Student: The site on AlgR, a two-component response regulator from Pseudomonas, mixes greasy and charged side chains across strands and loops. How can an antibody Fv cover the first kind while satisfying the second?

The target is: MIYFIADHKYVTLRHEGGEVLLDEPLKALEDEFGDRFVRIHRNALVARERIERLQRTPLGHFQLFLRGLNGDALIVSRRHVAGVRKMMQQL

The starting Fv is: VH: EVQLVESGGGLVQPGGSLRLSCATSGFIDINYGDSWVRQPPGKALEWLGFIRYRSKGGTTEYSASVKGRFSISRDNSQSILYLQMNTLRAEDSATYYCARKSELFPTRFYWGQGTSVTVSS VL: DIVMTQSPSSLAVSAGEKVTMSCKSSQSVLSSDYGINRLAWYQQKPGQSPKLLIYWVATRKSGVPDRFTGSGSGTDFTLTINGVQAEDLAVYYCKQDVGLFTFGGGTKLELK

Structure prediction before any mutation:
Amino acid sequence: MIYFIADHKYVTLRHEGGEVLLDEPLKALEDEFGDRFVRIHRNALVARERIERLQRTPLGHFQLFLRGLNGDALIVSRRHVAGVRKMMQQL
Amino acid sequence: EVQLVESGGGLVQPGGSLRLSCATSGFIDINYGDSWVRQPPGKALEWLGFIRYRSKGGTTEYSASVKGRFSISRDNSQSILYLQMNTLRAEDSATYYCARKSELFPTRFYWGQGTSVTVSS
Amino acid sequence: DIVMTQSPSSLAVSAGEKVTMSCKSSQSVLSSDYGINRLAWYQQKPGQSPKLLIYWVATRKSGVPDRFTGSGSGTDFTLTINGVQAEDLAVYYCKQDVGLFTFGGGTKLELK
């Protein structure tokens, strides 16, 4: 499992073989998988083991790169940046 | 490797109809936003319409220039996106592209090679 | 719909010159869900499909040369090419995708 992303009624789970739509709320998934996943945005959880790097963009946002996504990046919300950075320092 | 391949273009008379197809392959993601875009010879790209991500209900929107004449549909079981064009006019002559995007990953924006449509007597 | 207005429609420059082109949106392109402006720049060379250069206003896609820079805020955005090269001859489009996406009319870059 790589990420969970909420959008309206559904949560998209990304795994190595593709994506599936789930109807569980993101908070329930966070409670179930909290040891292995970190919240990066109000609607996104990412697998801790898949985090490759956190990078500041030219306009001061933060993007997160995950292994297995071919250089695609996710936005980390401002309120979650500190938590993600602290978690990466402890790895 | 991901691909989008347009087909169904050709020569058609004014007032006629044509259906374009966009075959998609190599995509493992299931939650896409798909669009049709056209480019008349020597002119700018023109967005025609969009079919929303499955997670947002898969509803359609169209530009004012084609609303009521064109319709977009998607057959997820066959991985095909369609553009039905009715009441064609000379100004609809263009290369037509399908495009697919991810909501979250701006680098996941893909184009087909285009198919040519000529509306002429 | 959000209307994207680009200017100028074309410009001609000598190799090595700095060029600047403008994109204005009719309303905000800020994503409320992600707190970012969803403004991108594309390059289209003759006979090719458009290619992404810059996303989120100023973030270069991997592999895009440093001479391409994006800037702007609110509804006013700029693409700058610092030291134009022959391979940069193309039409440049801005695009918003805060929901349905739309393109600007393009700016054609020509070599003198």

Tutor: All structures and effects on binding here are computed predictions, not laboratory measurements. Numbering is sequential along each chain, with no antibody scheme. Binder residues are marked VH or VL, and the rest are AlgR's. Each design edits the best one so far, called the template.

Student: Framework residue VL Y55 hydrogen-bonds to AlgR's Q63. What does VL Y55->I do?

Tutor: Predicted affinity decreases sharply, and no reliable binding pose emerges. Isoleucine cannot make that hydrogen bond, so the hydroxyl, or the ring holding it, probably matters.

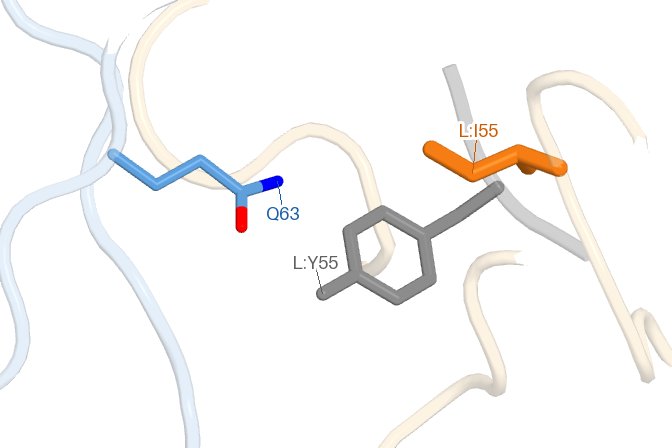
VL Y55->I beside Q63, with the old side chain gray, the new one orange and target residues blue. These views use one predicted model apiece and draw its polar contacts as dashes; the discussion ignores those that don't recur across predictions.

Student: VH I28 rests against G18, VH L104 meets I5 and L74, and VL T59 grazes T57, P58 and Q63. What about VH I28->T, VH L104->I and VL T59->V?

Tutor: Predicted affinity increases, and this becomes the template. VH T28 hydrogen-bonds to R14 and pairs backbones with E19, VH I104 keeps the I5 contact, and VL V59 settles against T57. The new hydrogen bonds may help, though no edit is isolated.

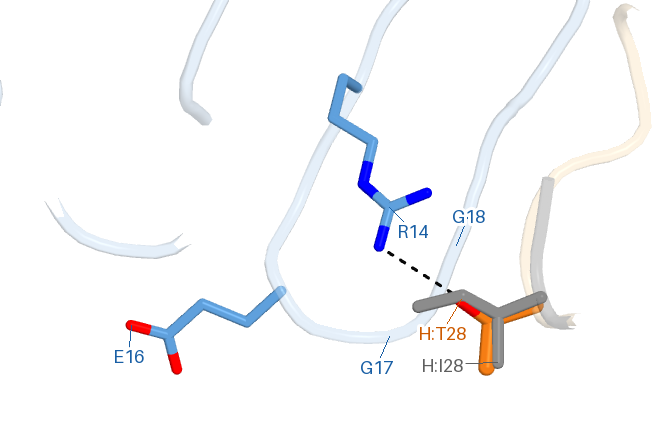
VH I28->T with target R14, E16, G17 and G18.

Student: VH N31 brushes D7, T12 and E19, and VH I104 touches I5. VL D33 has a salt bridge to R42 and a backbone hydrogen bond to H41. How do VH N31->S, VH I104->P and VL D33->Y fare?

Tutor: Predicted affinity is about unchanged, so the template stays. VH S31 bonds to T12, VH P104 still meets I5, and VL Y33 exchanges the salt bridge for hydrogen bonds to N43 and the A6 backbone. Gains and losses may cancel.

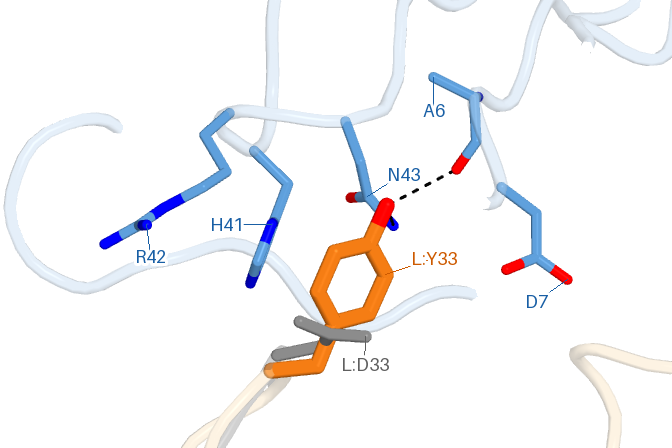
VL D33->Y with target A6, D7, H41, R42 and N43.

Student: VH F105 lies among Y3, L69, D72, A73 and L74, VL Y34 leans on H41, and VH N31 has only its glancing contacts. What comes of VH N31->R, VH F105->I and VL Y34->S?

Tutor: The design shows a decrease in predicted affinity. VH R31 gains a salt bridge to D7, but VH I105 reaches only D72 and L74, and VL S34 hardly meets the target. Losing two aromatic rings plausibly outweighs the new charge pair.

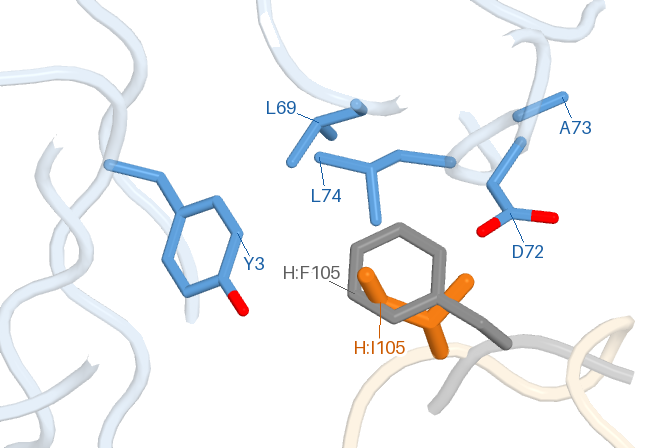
VH F105->I with target Y3, L69, D72, A73 and L74.

Student: VH D29 sits against the similarly charged E19, VH T107 hydrogen-bonds to D72, and VL D33 holds H41 and R42. Suppose the edits are VH D29->E, VH T107->P and VL D33->F?

Tutor: Together they decrease predicted affinity. VH E29 leaves an acid beside E19, VH P107 makes no lasting contact, and VL F33 meets I5 and N43 without the salt bridge. The lost polar contacts may be responsible.

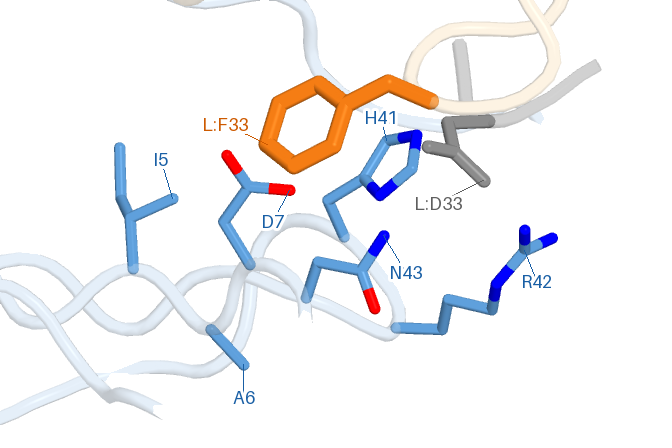
VL D33->F with target I5, H41, R42 and N43.

Student: VL A58, in CDR-L2, nestles against the target's P58 and L59. And VL A58->P?

Tutor: There is a large decrease in predicted affinity, with no dependable pose. Proline restricts the backbone and removes its amide hydrogen, which could distort this short loop.

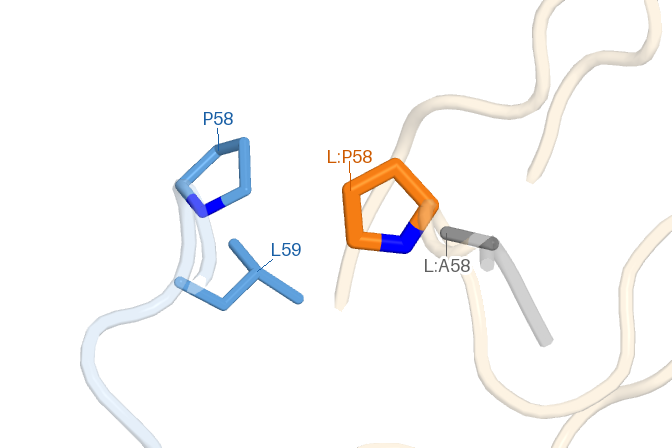
VL A58->P with target P58 and L59.

Student: What if VL Y34->D alone replaces the ring lying on H41?

Tutor: Predicted affinity decreases. VL D34 touches I75 instead, and VL D33 loses its backbone bond to H41. This short side chain apparently gives up H41 without enough in return.

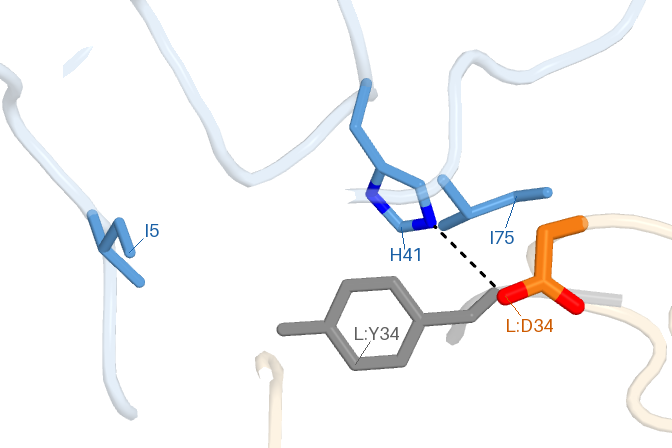
VL Y34->D with target I5, H41 and I75.

Student: VL R38, in CDR-L1, has no persistent target contact. Does VL R38->Q matter?

Tutor: Predicted affinity holds roughly level, and the edit is not kept. VL Q38 also stays clear of the target. A salt bridge from VH K56 to D7 disappears, seemingly at little cost.

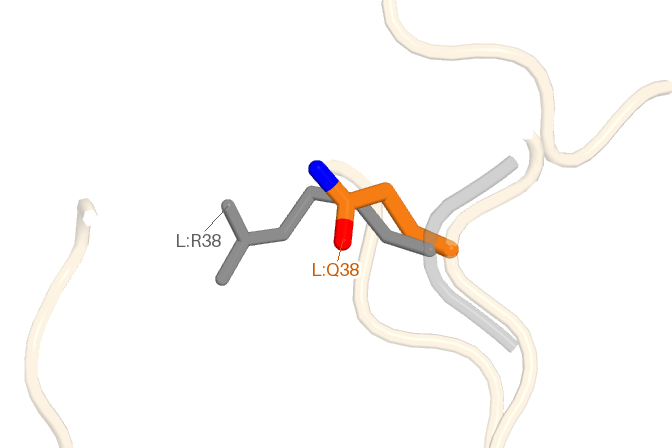
VL R38->Q, with no target residue near enough to draw.

Student: VH F109 has no stable contact, VL Y34 rests on H41, and VL G35 skims H61. What follows from VH F109->D, VL Y34->E and VL G35->K?

Tutor: An increase in predicted affinity carries all three into the template. VL E34 lies against S77 and hydrogen-bonds to the R78 backbone, the backbone of VL K35 bonds to H61, and VH D109 remains off the target. CDR-L1 lets go of H41 but finds other anchors, perhaps because glutamate reaches farther than aspartate. The credit cannot be divided among the edits.

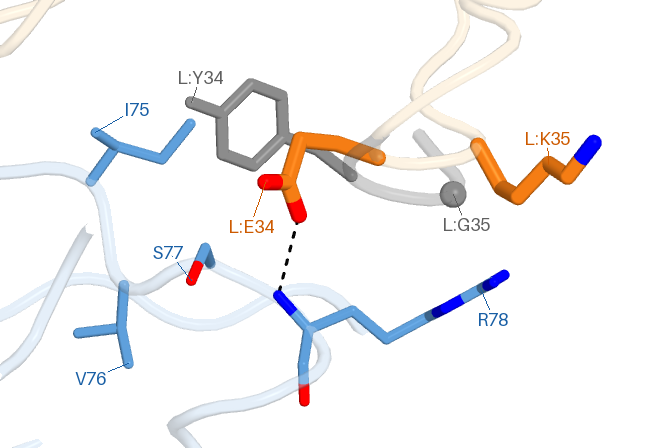
VL Y34->E and VL G35->K with target I75, V76, S77 and R78, the old binder overlaid on the new pose.

Student: VH D29 now only grazes E19. What happens with VH D29->F?

Tutor: Predicted affinity increases, and the template takes this edit. VH F29 lies against T12 and E19 and hydrogen-bonds to both through its backbone, while VH I30 gains contact with Y3. Replacing an acid near E19 with a ring probably removes repulsion and lets CDR-H1 settle onto the strands.

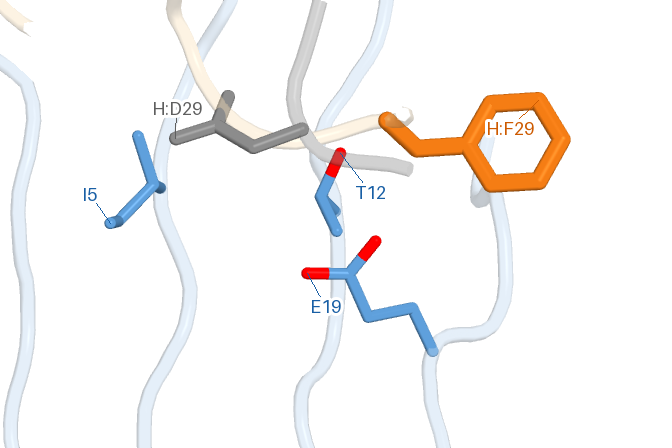
VH D29->F with target I5, T12 and E19.

Student: VL D33 now just brushes R78, while VL G99 and VL F101 in CDR-L3 lack firm contacts. How about VL D33->E, VL G99->D and VL F101->I?

Tutor: Little changes in predicted affinity, so none is kept. VL E33 forms a salt bridge with R42, and both CDR-L3 positions remain unengaged. VH K56 also comes near the like-charged R42, possibly offsetting the gain.

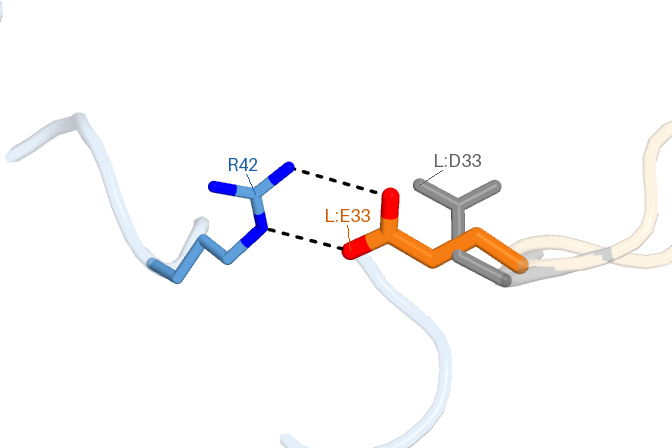
VL D33->E with target R42.

Student: VH F29 holds T12 and E19, VH F105 contacts Y3, I5, L69, D72 and L74, and VL K35 meets H61 and R78. What do VH F29->Y, VH F105->Y and VL K35->R give?

Tutor: Predicted affinity decreases steeply. VH Y29 scarcely reaches E19, VH Y105 retains only L74, and VL R35 loses the H61 bond while placing its charge near R78. The added hydroxyls may fit poorly where plain rings sit, but any of the three could contribute.

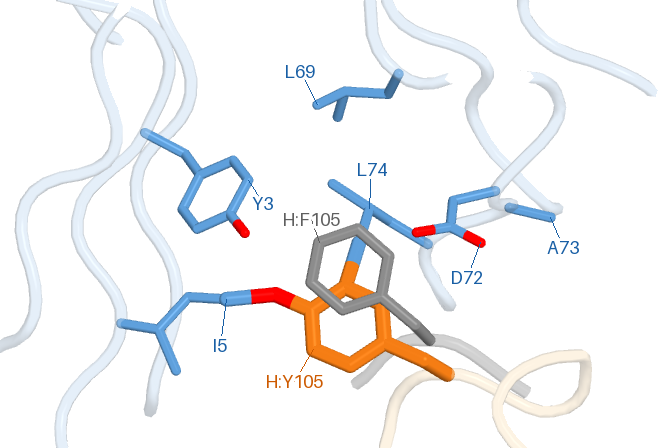
VH F105->Y with target Y3, I5, L69, D72 and L74.

Student: VH P106, in CDR-H3, presses on L74. What does VH P106->Y bring?

Tutor: It greatly decreases predicted affinity. VH Y106 merely skims A73. Proline's compact ring likely both fits against L74 and shapes the loop.

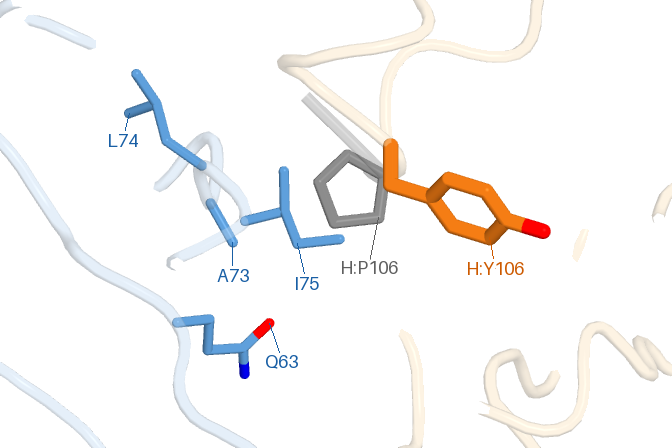
VH P106->Y with target Q63, A73, L74 and I75.

Student: VH R54 pairs with D7, bonds to T12 and touches L21. VH F105 occupies the patch around Y3 and L74, and VL K35 meets H61 and R78. What of VH R54->A, VH F105->K and VL K35->D?

Tutor: Predicted affinity decreases heavily, leaving no trustworthy pose to inspect. Removing a salt bridge and putting a charge into a greasy patch are both plausible causes.

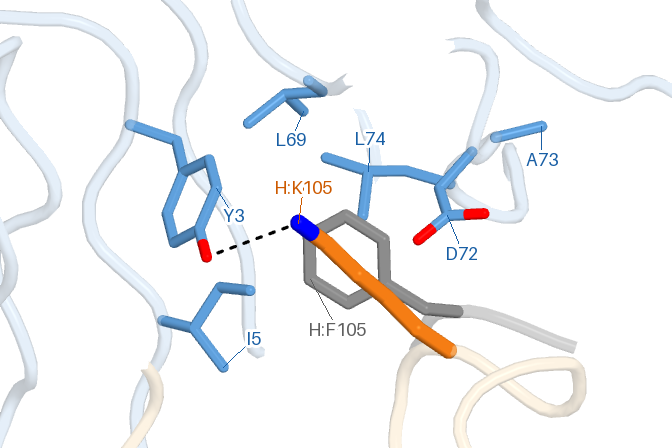
VH F105->K with target Y3, I5, L69, D72 and L74.

Student: VH F27 covers R14 and G18, VL E34 engages S77 and R78, and VL V59 touches T57. Where do VH F27->Y, VL E34->L and VL V59->L lead?

Tutor: To a large decrease in predicted affinity, with the Fv's placement uncertain. Leucine cannot reproduce glutamate's hydrogen bond to the R78 backbone, but there are no new contacts to show which edit is responsible.

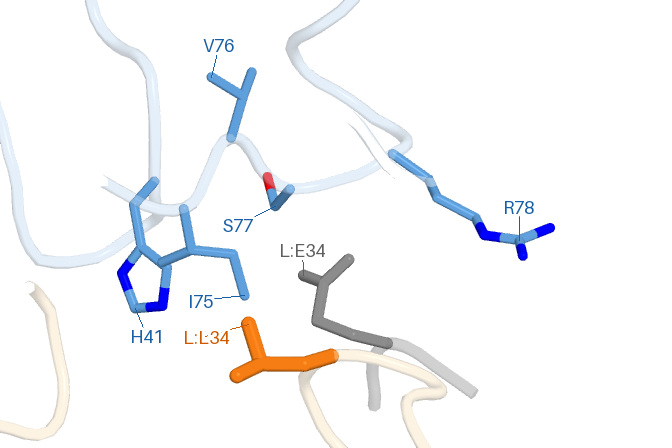
VL E34->L with target H41, I75, S77 and R78.

Student: VL W56 spans T57, H61, Q63 and I75. How does VL W56->Y compare?

Tutor: Predicted affinity decreases markedly. VL Y56 keeps only I75, and VH I104 loses H41 and A44. Tryptophan's broader ring system seems necessary to bridge this surface.

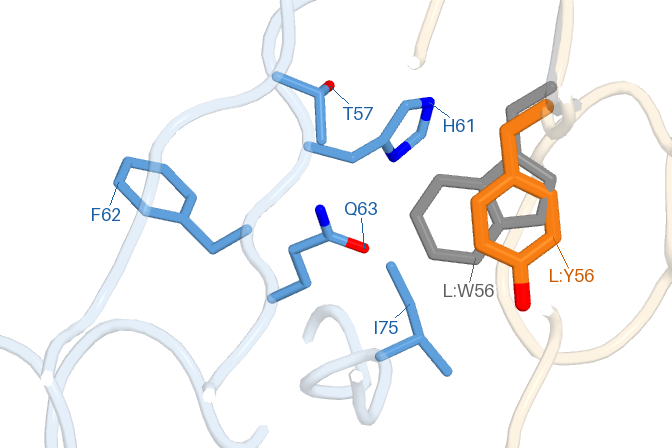
VL W56->Y with target T57, H61, F62, Q63 and I75.

Student: Which design comes out best overall?

Tutor: The one carrying VH I28->T, VH D29->F, VH L104->I, VH F109->D, VL Y34->E, VL G35->K and VL T59->V. Its predicted affinity is far above the start's, and its interface is modelled with confidence.

Its sequence is: VH: EVQLVESGGGLVQPGGSLRLSCATSGFTFINYGDSWVRQPPGKALEWLGFIRYRSKGGTTEYSASVKGRFSISRDNSQSILYLQMNTLRAEDSATYYCARKSEIFPTRDYWGQGTSVTVSS VL: DIVMTQSPSSLAVSAGEKVTMSCKSSQSVLSSDEKINRLAWYQQKPGQSPKLLIYWVAVRKSGVPDRFTGSGSGTDFTLTINGVQAEDLAVYYCKQDVGLFTFGGGTKLELK

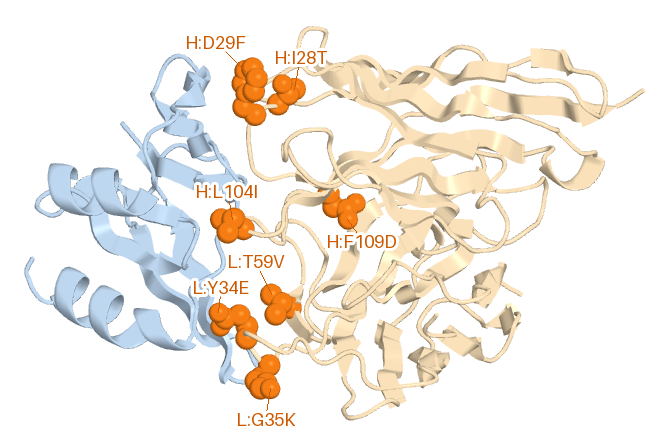
The final complex, with the target pale blue, the binder pale orange and side chains that differ from the start as orange spheres.

Student: So what does this target want from a binder?

Tutor: The predictions favor a nonpolar CDR-H3 tip, VH I104, VH F105 and VH P106, over the patch around Y3, I5, L69 and L74, with VH F29 against T12 and E19. Around Q63 they favor the broad VL W56 and the hydrogen-bonding VL Y55, with a small VL A58 nearby. Single edits support VH F29, VH P106 and those three VL residues most directly. Polar anchors, VH R54 to D7 and VL E34 to the R78 backbone, also appear useful, though that evidence comes from combined edits.

The predictions argue against an acid beside E19, smaller side chains at VL 55 and VL 56, proline at VL 58, a bulky ring at VH 106 and, less certainly, replacing VH F105. An extra salt bridge does not by itself promise higher predicted affinity.